# Designing a minibinder against a DUF192 domain

A loop tryptophan, within reach of both the binder's N-terminus and one of its helices, marked the site on the target, a DUF192 domain-containing protein from Acidobacteriota.

Target sequence: MIPFLLAVVLAGQAATPTCVLPDNTVVSLELAVTDEQKAVGLMFRDVLPPNHGMLFLFDREDYLPFWMKNTLIPLDFIWLDASGTVVDVKASVPPCKLDPCPSYKPSRPARAVLELAAGQAAAHGVKPGVRLTFTAVPGYPVAGEGRR

Starting binder, 63 residues: GSYSDPAEVRKVMRKKLRELGLTEEEIEELEERLSDDEFFDAFVEALKNPNYARYVLAYLRSQ

Backbone model:
């Protein structure tokens, strides 16, 4: 009786989305899934702690342009394919408060974009060709794409 | 940072302004009278203050 009720209560907790970097550093993720979440991104944030990031999820691979409009802190942009493999990195992208803001595109199509505090990609060995591991990220990496 | 595809961002902006209660005519007036950058900035302010877009319309109409 009691053990059964306890198991039901504990089973109701949701896992936090995470990414494991090449040096085994664990990054806690905010997910941007809706179009509004992706358009707003990390605008107006005063700080992005180390080992925290935002993962932007898309439903198709494409050249995903990103900018720093209304972004107050410098960031690393990391474009990822459907398998979680790094396609491209733009390191230490500066804040932009004066229009027009530059738009940055990857060298190849991507399925997701990870934003980290500036310098974290280099500090943790994140570079093109490296595969990142994700936990509790619904629908990503894409099934069959990440099983090589 | 944030996703910056112009067509997709414009769709997001228009959808949000409709959710805040602006009519299609009001949204079209904002789009026609503001530059793309000004329209985006109005959308961003409207996220913080739901009445901001109507304040901008009133200002434009007073000119």

All structures and outcomes here were computed predictions, and none was tested experimentally.

The binder's first four residues lay beside that tryptophan, Trp67. Binder helix 1 faced the target's Asp35 and Glu36, while helix 3 met its Met43, Phe44 and Lys69. Each design introduced mutations into the parent, meaning the best binder up to that point.

## The N-terminal loop and its flanking helices

The first design combined Tyr3→Leu with Lys16→Arg. Tyr3 had nestled among the target's Lys38, Phe58, Leu64, Pro65 and Phe66, and Lys16 had formed a salt bridge with its Glu36. Should these mutations be adopted, the prediction ran, the target would be held far more weakly. No reliable binding arrangement emerged, and the parent stayed. Leucine may have been a poor substitute for a broad aromatic ring.

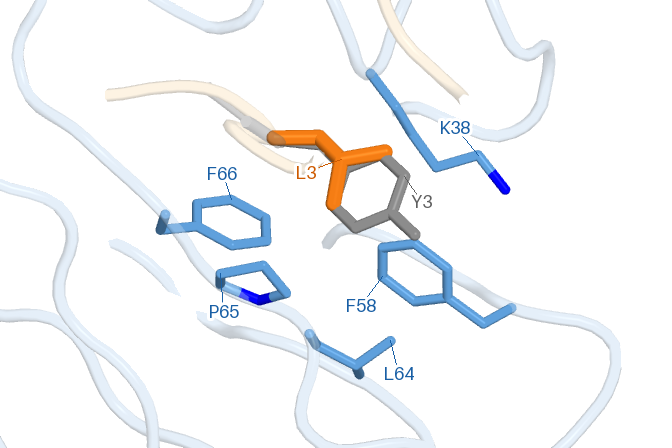
Tyr3→Leu, with the old side chain gray, the new one orange, and target residues Lys38, Phe58, Leu64, Pro65 and Phe66 blue. Here and below, any dashes link polar atoms that lie close in one sampled model; the discussion ignores those that don't recur across predictions.

Next came Val12→Ala and Leu47→Ile. Val12, in helix 1, had rested on the target's Asp35 and Glu36; Leu47, in helix 3, had only grazed its Glu36 and Val40. The model said the pair strengthened the interface, and it became the parent. Ala12 kept the Asp35 contact, Ile47 remained peripheral, and binder Lys16 now packed against Glu36. A smaller residue at position 12 perhaps let the helix settle more comfortably.

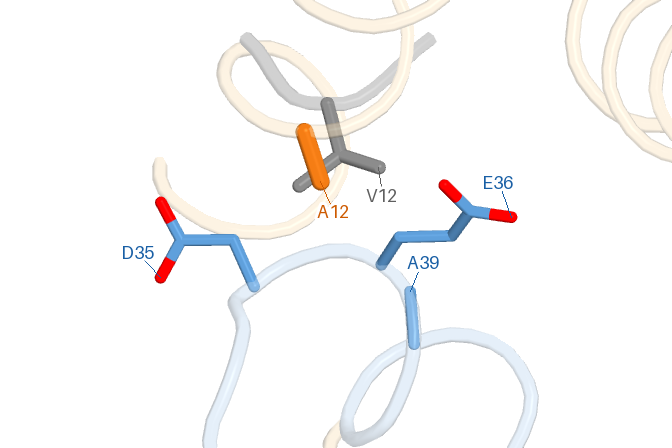
Val12→Ala beside target Asp35, Glu36 and Ala39.

Lys16→Asn and Phe40→Tyr altered the partner of target Glu36 and a helix 3 ring lying against target Met43 and Lys69. Introduced into the parent, they produced a large loss in predicted binding and were dropped. Tyr40 kept the ring's contacts, whereas Asn16 touched Glu36 without a salt bridge, making the missing charge a plausible cause.

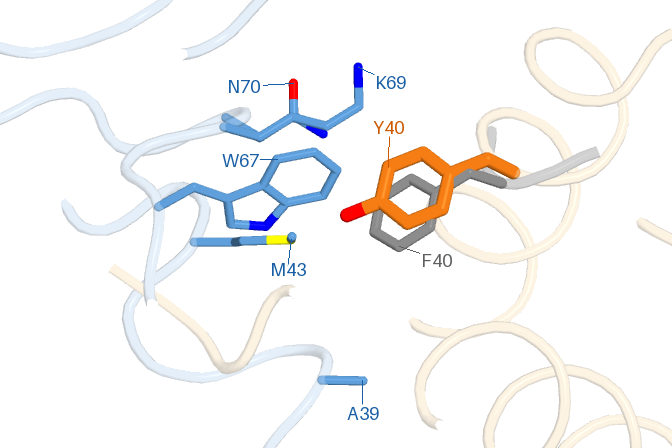
Phe40→Tyr near target Met43, Trp67 and Lys69.

Gly1→Arg was paired with Tyr3→Val. The backbone of Gly1 had hydrogen-bonded to target Leu42, Thr71 and Glu115, while Tyr3 had reached target Phe58 and Leu64. Versus the parent, this design was predicted to bind far worse, and it was discarded. The binder shifted: Arg1 spread over target residues including Phe56 and Trp67, and Val3 missed Phe58 and Leu64. Added bulk at the tip and a missing ring probably displaced the loop.

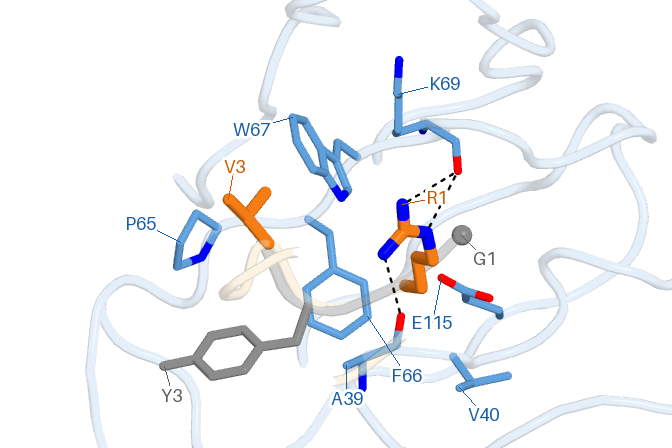
Gly1→Arg and Tyr3→Val among target Ala39, Pro65, Phe66, Trp67 and Glu115.

Another design joined Lys11→Arg to Phe40→Tyr. Lys11 had only brushed target Asp35, and Phe40 had lain against target Met43 and Lys69. Were the binder to take on both, the expected result would be a loss of binding, so neither was kept. Arg11 found no lasting partner, although Tyr40 hydrogen-bonded to the backbone of target Ala39 and touched Trp67. These contacts did not explain the loss.

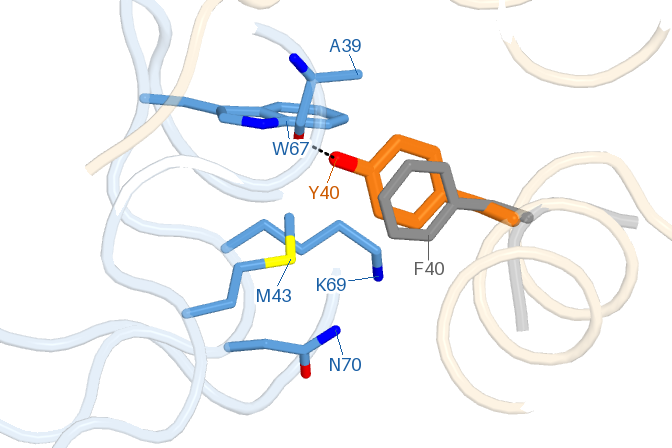
Phe40→Tyr with target Ala39, Met43, Trp67 and Lys69.

## Around the target's acidic helix

Lys11→Arg, again at the fringe of target Asp35, was then combined with Ala42→Leu, at a helix 3 position lacking stable target contact. The computed binding outlook was positive, and this became the parent. Arg11 formed a salt bridge with Asp35, binder Tyr3 hydrogen-bonded to target Arg60, and binder Phe43 reached target Glu36. Charge pairing plausibly helped, but arginine had not made that bridge in the preceding design, so Leu42, still off the interface, may have contributed indirectly.

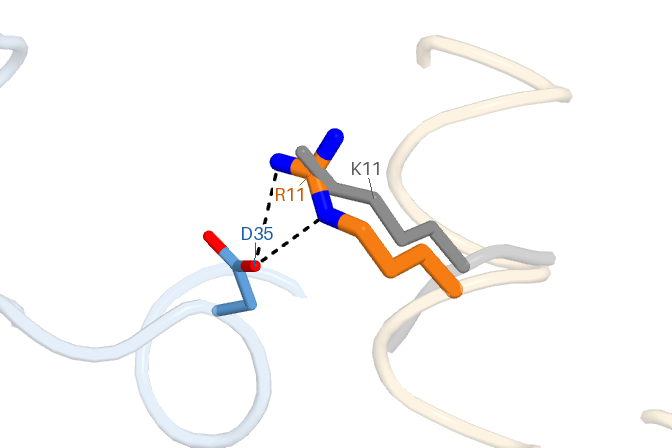
Lys11→Arg opposite target Asp35.

Glu8→Tyr and Lys16→Ile replaced helix 1 residues that, in this parent, formed salt bridges with target Arg60 and Glu36, respectively. Should both be adopted, the target would be held much more weakly in the model, so the parent stood. Tyr8 leaned on target Asp35 and Lys38, and Ile16 on Glu36. Packing apparently could not replace the original charge pairs, even with binder Lys15 now bridging to Glu36.

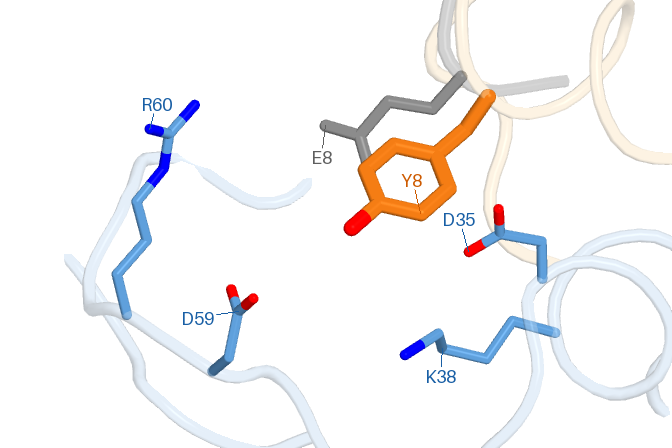
Glu8→Tyr near target Asp35, Lys38 and Arg60.

Tyr3→His and Ala12→Leu changed the ring beside target Phe58 and Phe66 and the methyl group against target Asp35. The model said they greatly weakened the interface, and they were rejected. The binder could not be placed with confidence. Histidine's smaller, more polar ring may have suited the hydrophobic pocket poorly, or leucine may have crowded the target helix.

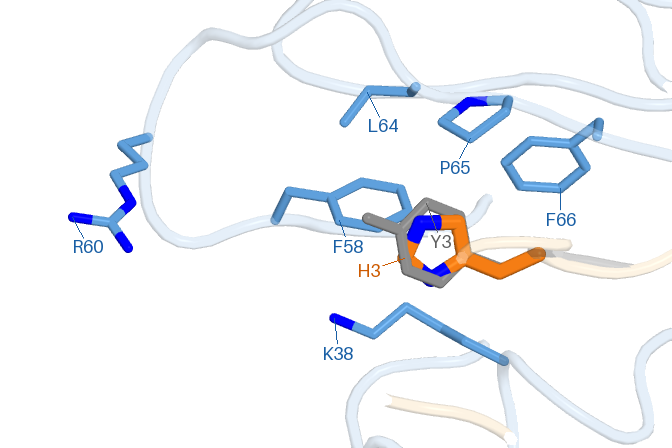
Tyr3→His among target Lys38, Phe58, Arg60 and Phe66.

Val9→Ile enlarged a helix 1 residue with no persistent target contact, while Ala12→Val restored the starting residue against target Asp35. Introduced into the parent, they produced a loss in modelled binding and were set aside. Ile9 stayed off the target and Val12 still touched Asp35, but binder Tyr3 and Glu8 lost their links to target Arg60. This fitted a preference for a small residue at position 12, without isolating it.

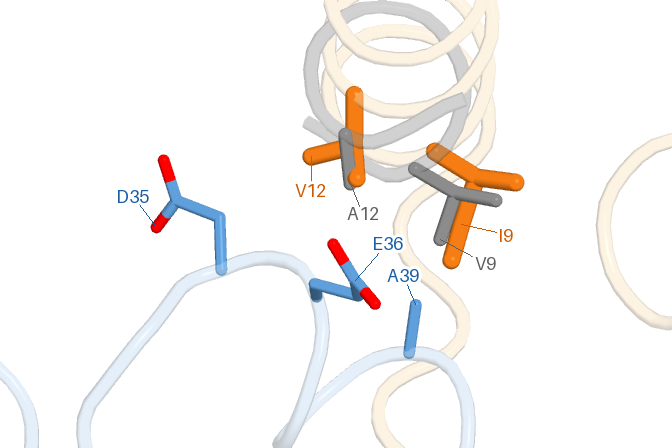
Ala12→Val and Val9→Ile near target Asp35, Glu36 and Ala39.

Lys16→Arg came next with Val44→Leu. Lys16 had paired with target Glu36, and Val44, in helix 3, had touched the target's Phe44. Versus the parent, the design was predicted to bind better, and it took over. Arg16 preserved the salt bridge, while Leu44 reached target Met43 as well as Phe44. Fuller coverage of this hydrophobic patch was a likely benefit, though arginine may have shared the credit.

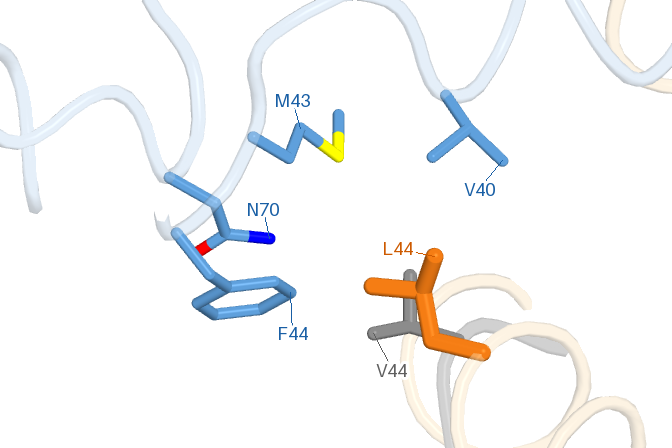
Val44→Leu beside target Val40, Met43, Phe44 and Asn70.

## Along the Trp67 loop and neighboring Asp35

Ser4→Asp was combined with Arg16→Lys, at the salt bridge to target Glu36. The Ser4 side chain had hydrogen-bonded to the target's Ser103 and to the backbone of its Pro65 and Phe66. Were the binder to take on both, the computed result would be a large loss of binding, so the parent remained. Lys16 kept the bridge, but the Asp4 side chain lacked those bonds to the backbone. A carboxylate cannot donate hydrogen bonds and is costly to bury, which may explain the loss.

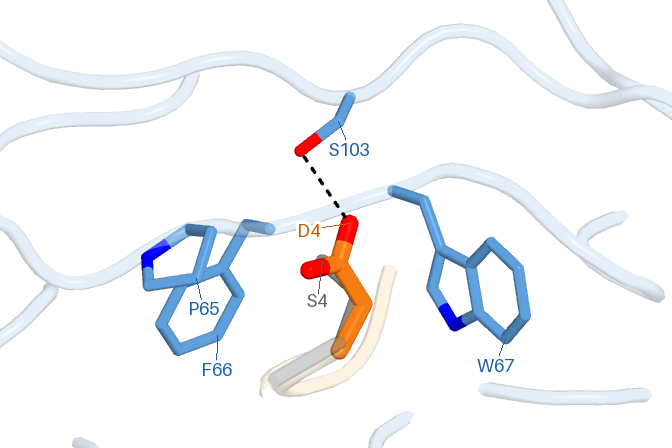
Ser4→Asp with target Pro65, Phe66, Trp67 and Ser103.

Ser2→Ala and Tyr3→Glu changed adjacent loop residues. Ser2 had hydrogen-bonded to target Ala39 and Trp67, and Tyr3 had occupied the pocket by target Phe58. The predicted binding outlook was strongly negative, and the pair was abandoned. No dependable complex formed in the model, plausibly because a charge had replaced a ring in largely nonpolar surroundings.

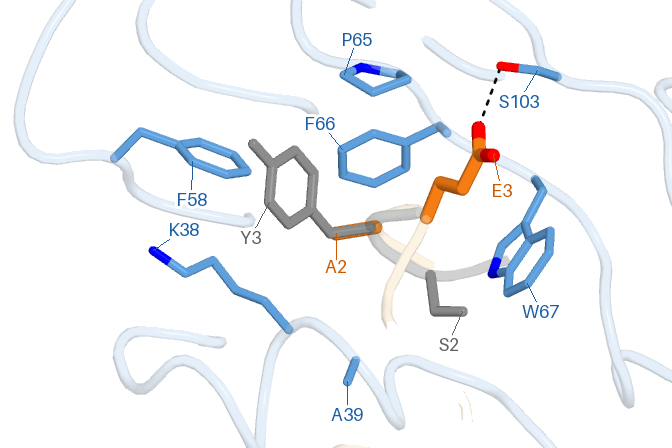
Ser2→Ala and Tyr3→Glu among target Ala39, Phe58, Phe66 and Trp67.

Gly1→His and Arg16→Tyr altered the tip held by target Leu42, Thr71 and Glu115, and the partner of target Glu36. Should they be adopted, a far weaker hold on the target would be expected, so neither was retained. The binder's placement became uncertain. Crowding at the tip, loss of the positive charge, or both could have been responsible.

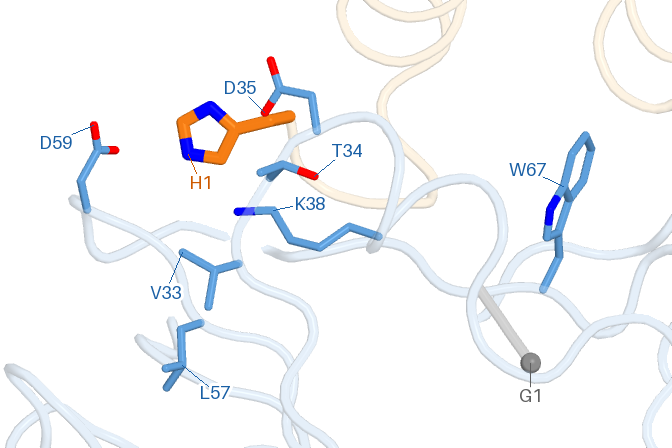
Gly1→His laid onto the parent's pose, with target residues including Asp35, Lys38, Leu57 and Trp67.

Ser4→Asn was paired with Glu8→Ser. Ser4 had lain against target Phe66 and Trp67; Glu8 had bridged to target Arg60 but also sat near the like-charged Asp35. The model said the pair strengthened the interface, and it became the parent. Asn4 packed against target Pro65 and Trp67 and kept the bond to Ser103. Ser8 hydrogen-bonded to Asp35, and binder Arg11 regained its salt bridge there. Relief of repulsion probably helped, while asparagine, unlike aspartate, left position 4 neutral.

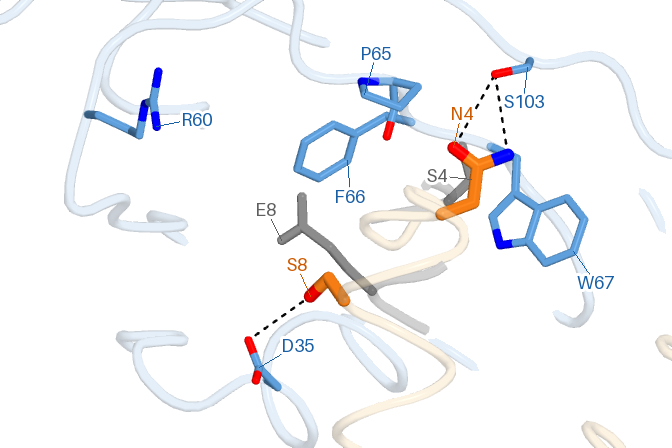
Ser4→Asn and Glu8→Ser with target Asp35, Arg60, Pro65, Trp67 and Ser103.

Ser2→Gly removed a side chain that had bonded to target Ala39 and Trp67, and Arg54→Ser changed a helix 4 residue with no regular target partner. Introduced into the parent, they produced a large loss in predicted binding and were dropped. Gly2 retained only its backbone bond to Trp67, and binder Asn4 and Asp5 lost their packing against target Pro65. The loop may have loosened, or Arg54 may have mattered indirectly.

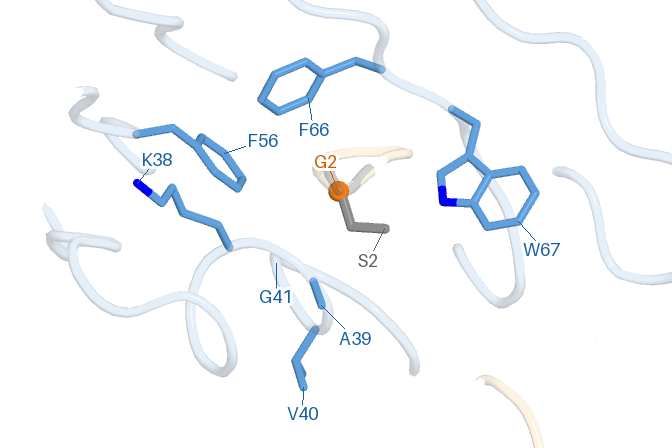
Ser2→Gly near target Ala39, Val40 and Trp67.

Asn4→Ser and Arg11→Gln changed the residue against target Pro65 and Trp67 and the one bridging to target Asp35. Versus the parent, this design was computed to bind worse, and it was not kept. Ser4 still bonded to Pro65, but Gln11 offered Asp35 only a neutral hydrogen bond, and binder Ser8 lost its own. Weaker pairing with Asp35 seemed a reasonable explanation.

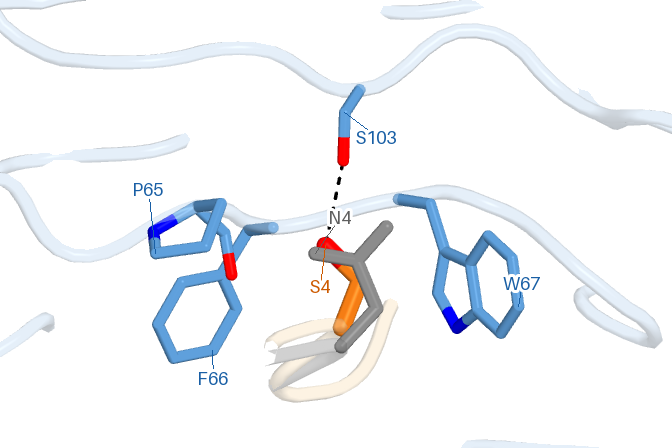
Asn4→Ser beside target Pro65, Phe66, Trp67 and Ser103.

Ser2→Gly, at the contact with target Ala39 and Trp67, was also combined with Tyr59→Glu, at a helix 4 position without sustained target contact. The modelled binding outlook was roughly neutral, and the parent stayed. Gly2 again kept just the backbone bond to Trp67, and Glu59 found no partner. The serine side chain thus appeared dispensable here, suggesting that the earlier loss involved Arg54→Ser or that Glu59 compensated; the contacts did not settle which.

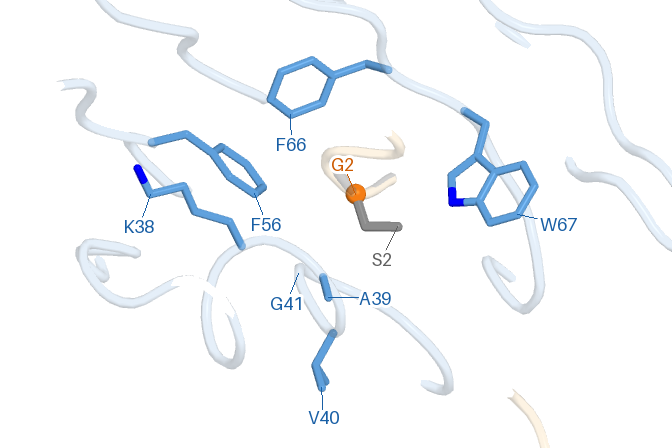
Ser2→Gly with target Lys38, Ala39, Phe66 and Trp67.

## The whole interface

The best design carried Ser4→Asn, Glu8→Ser, Lys11→Arg, Val12→Ala, Lys16→Arg, Ala42→Leu, Val44→Leu and Leu47→Ile. It was predicted to bind far better than the starting binder, with a confidently modelled interface.

Final sequence: GSYNDPASVRRAMRKRLRELGLTEEEIEELEERLSDDEFFDLFLEAIKNPNYARYVLAYLRSQ

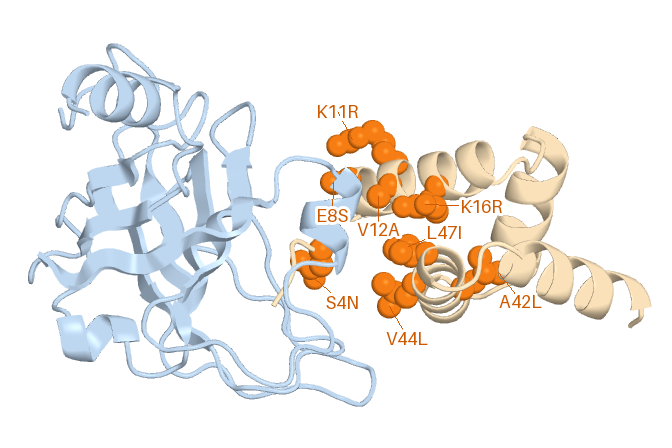
The final complex, with the target pale blue, the binder pale orange, and side chains that differ from the start as orange spheres.

Because mutations came in pairs, the preferences of single positions remained inferences. In the binder's N-terminal loop, which hydrogen-bonded to the target's backbone, the predictions favored glycine at position 1, tyrosine at 3 and a neutral polar residue such as asparagine at 4. Along helix 1, they favored serine at 8, alanine at 12, and arginines at 11 and 16 to pair with target Asp35 and Glu36. On helix 3, they favored phenylalanine at 40 and leucine at 44 over the hydrophobic patch around target Met43. They disfavored designs that enlarged position 1 or 12, replaced Tyr3, put an acid at 4, added a hydroxyl to Phe40, or removed the positive charge at 11 or 16.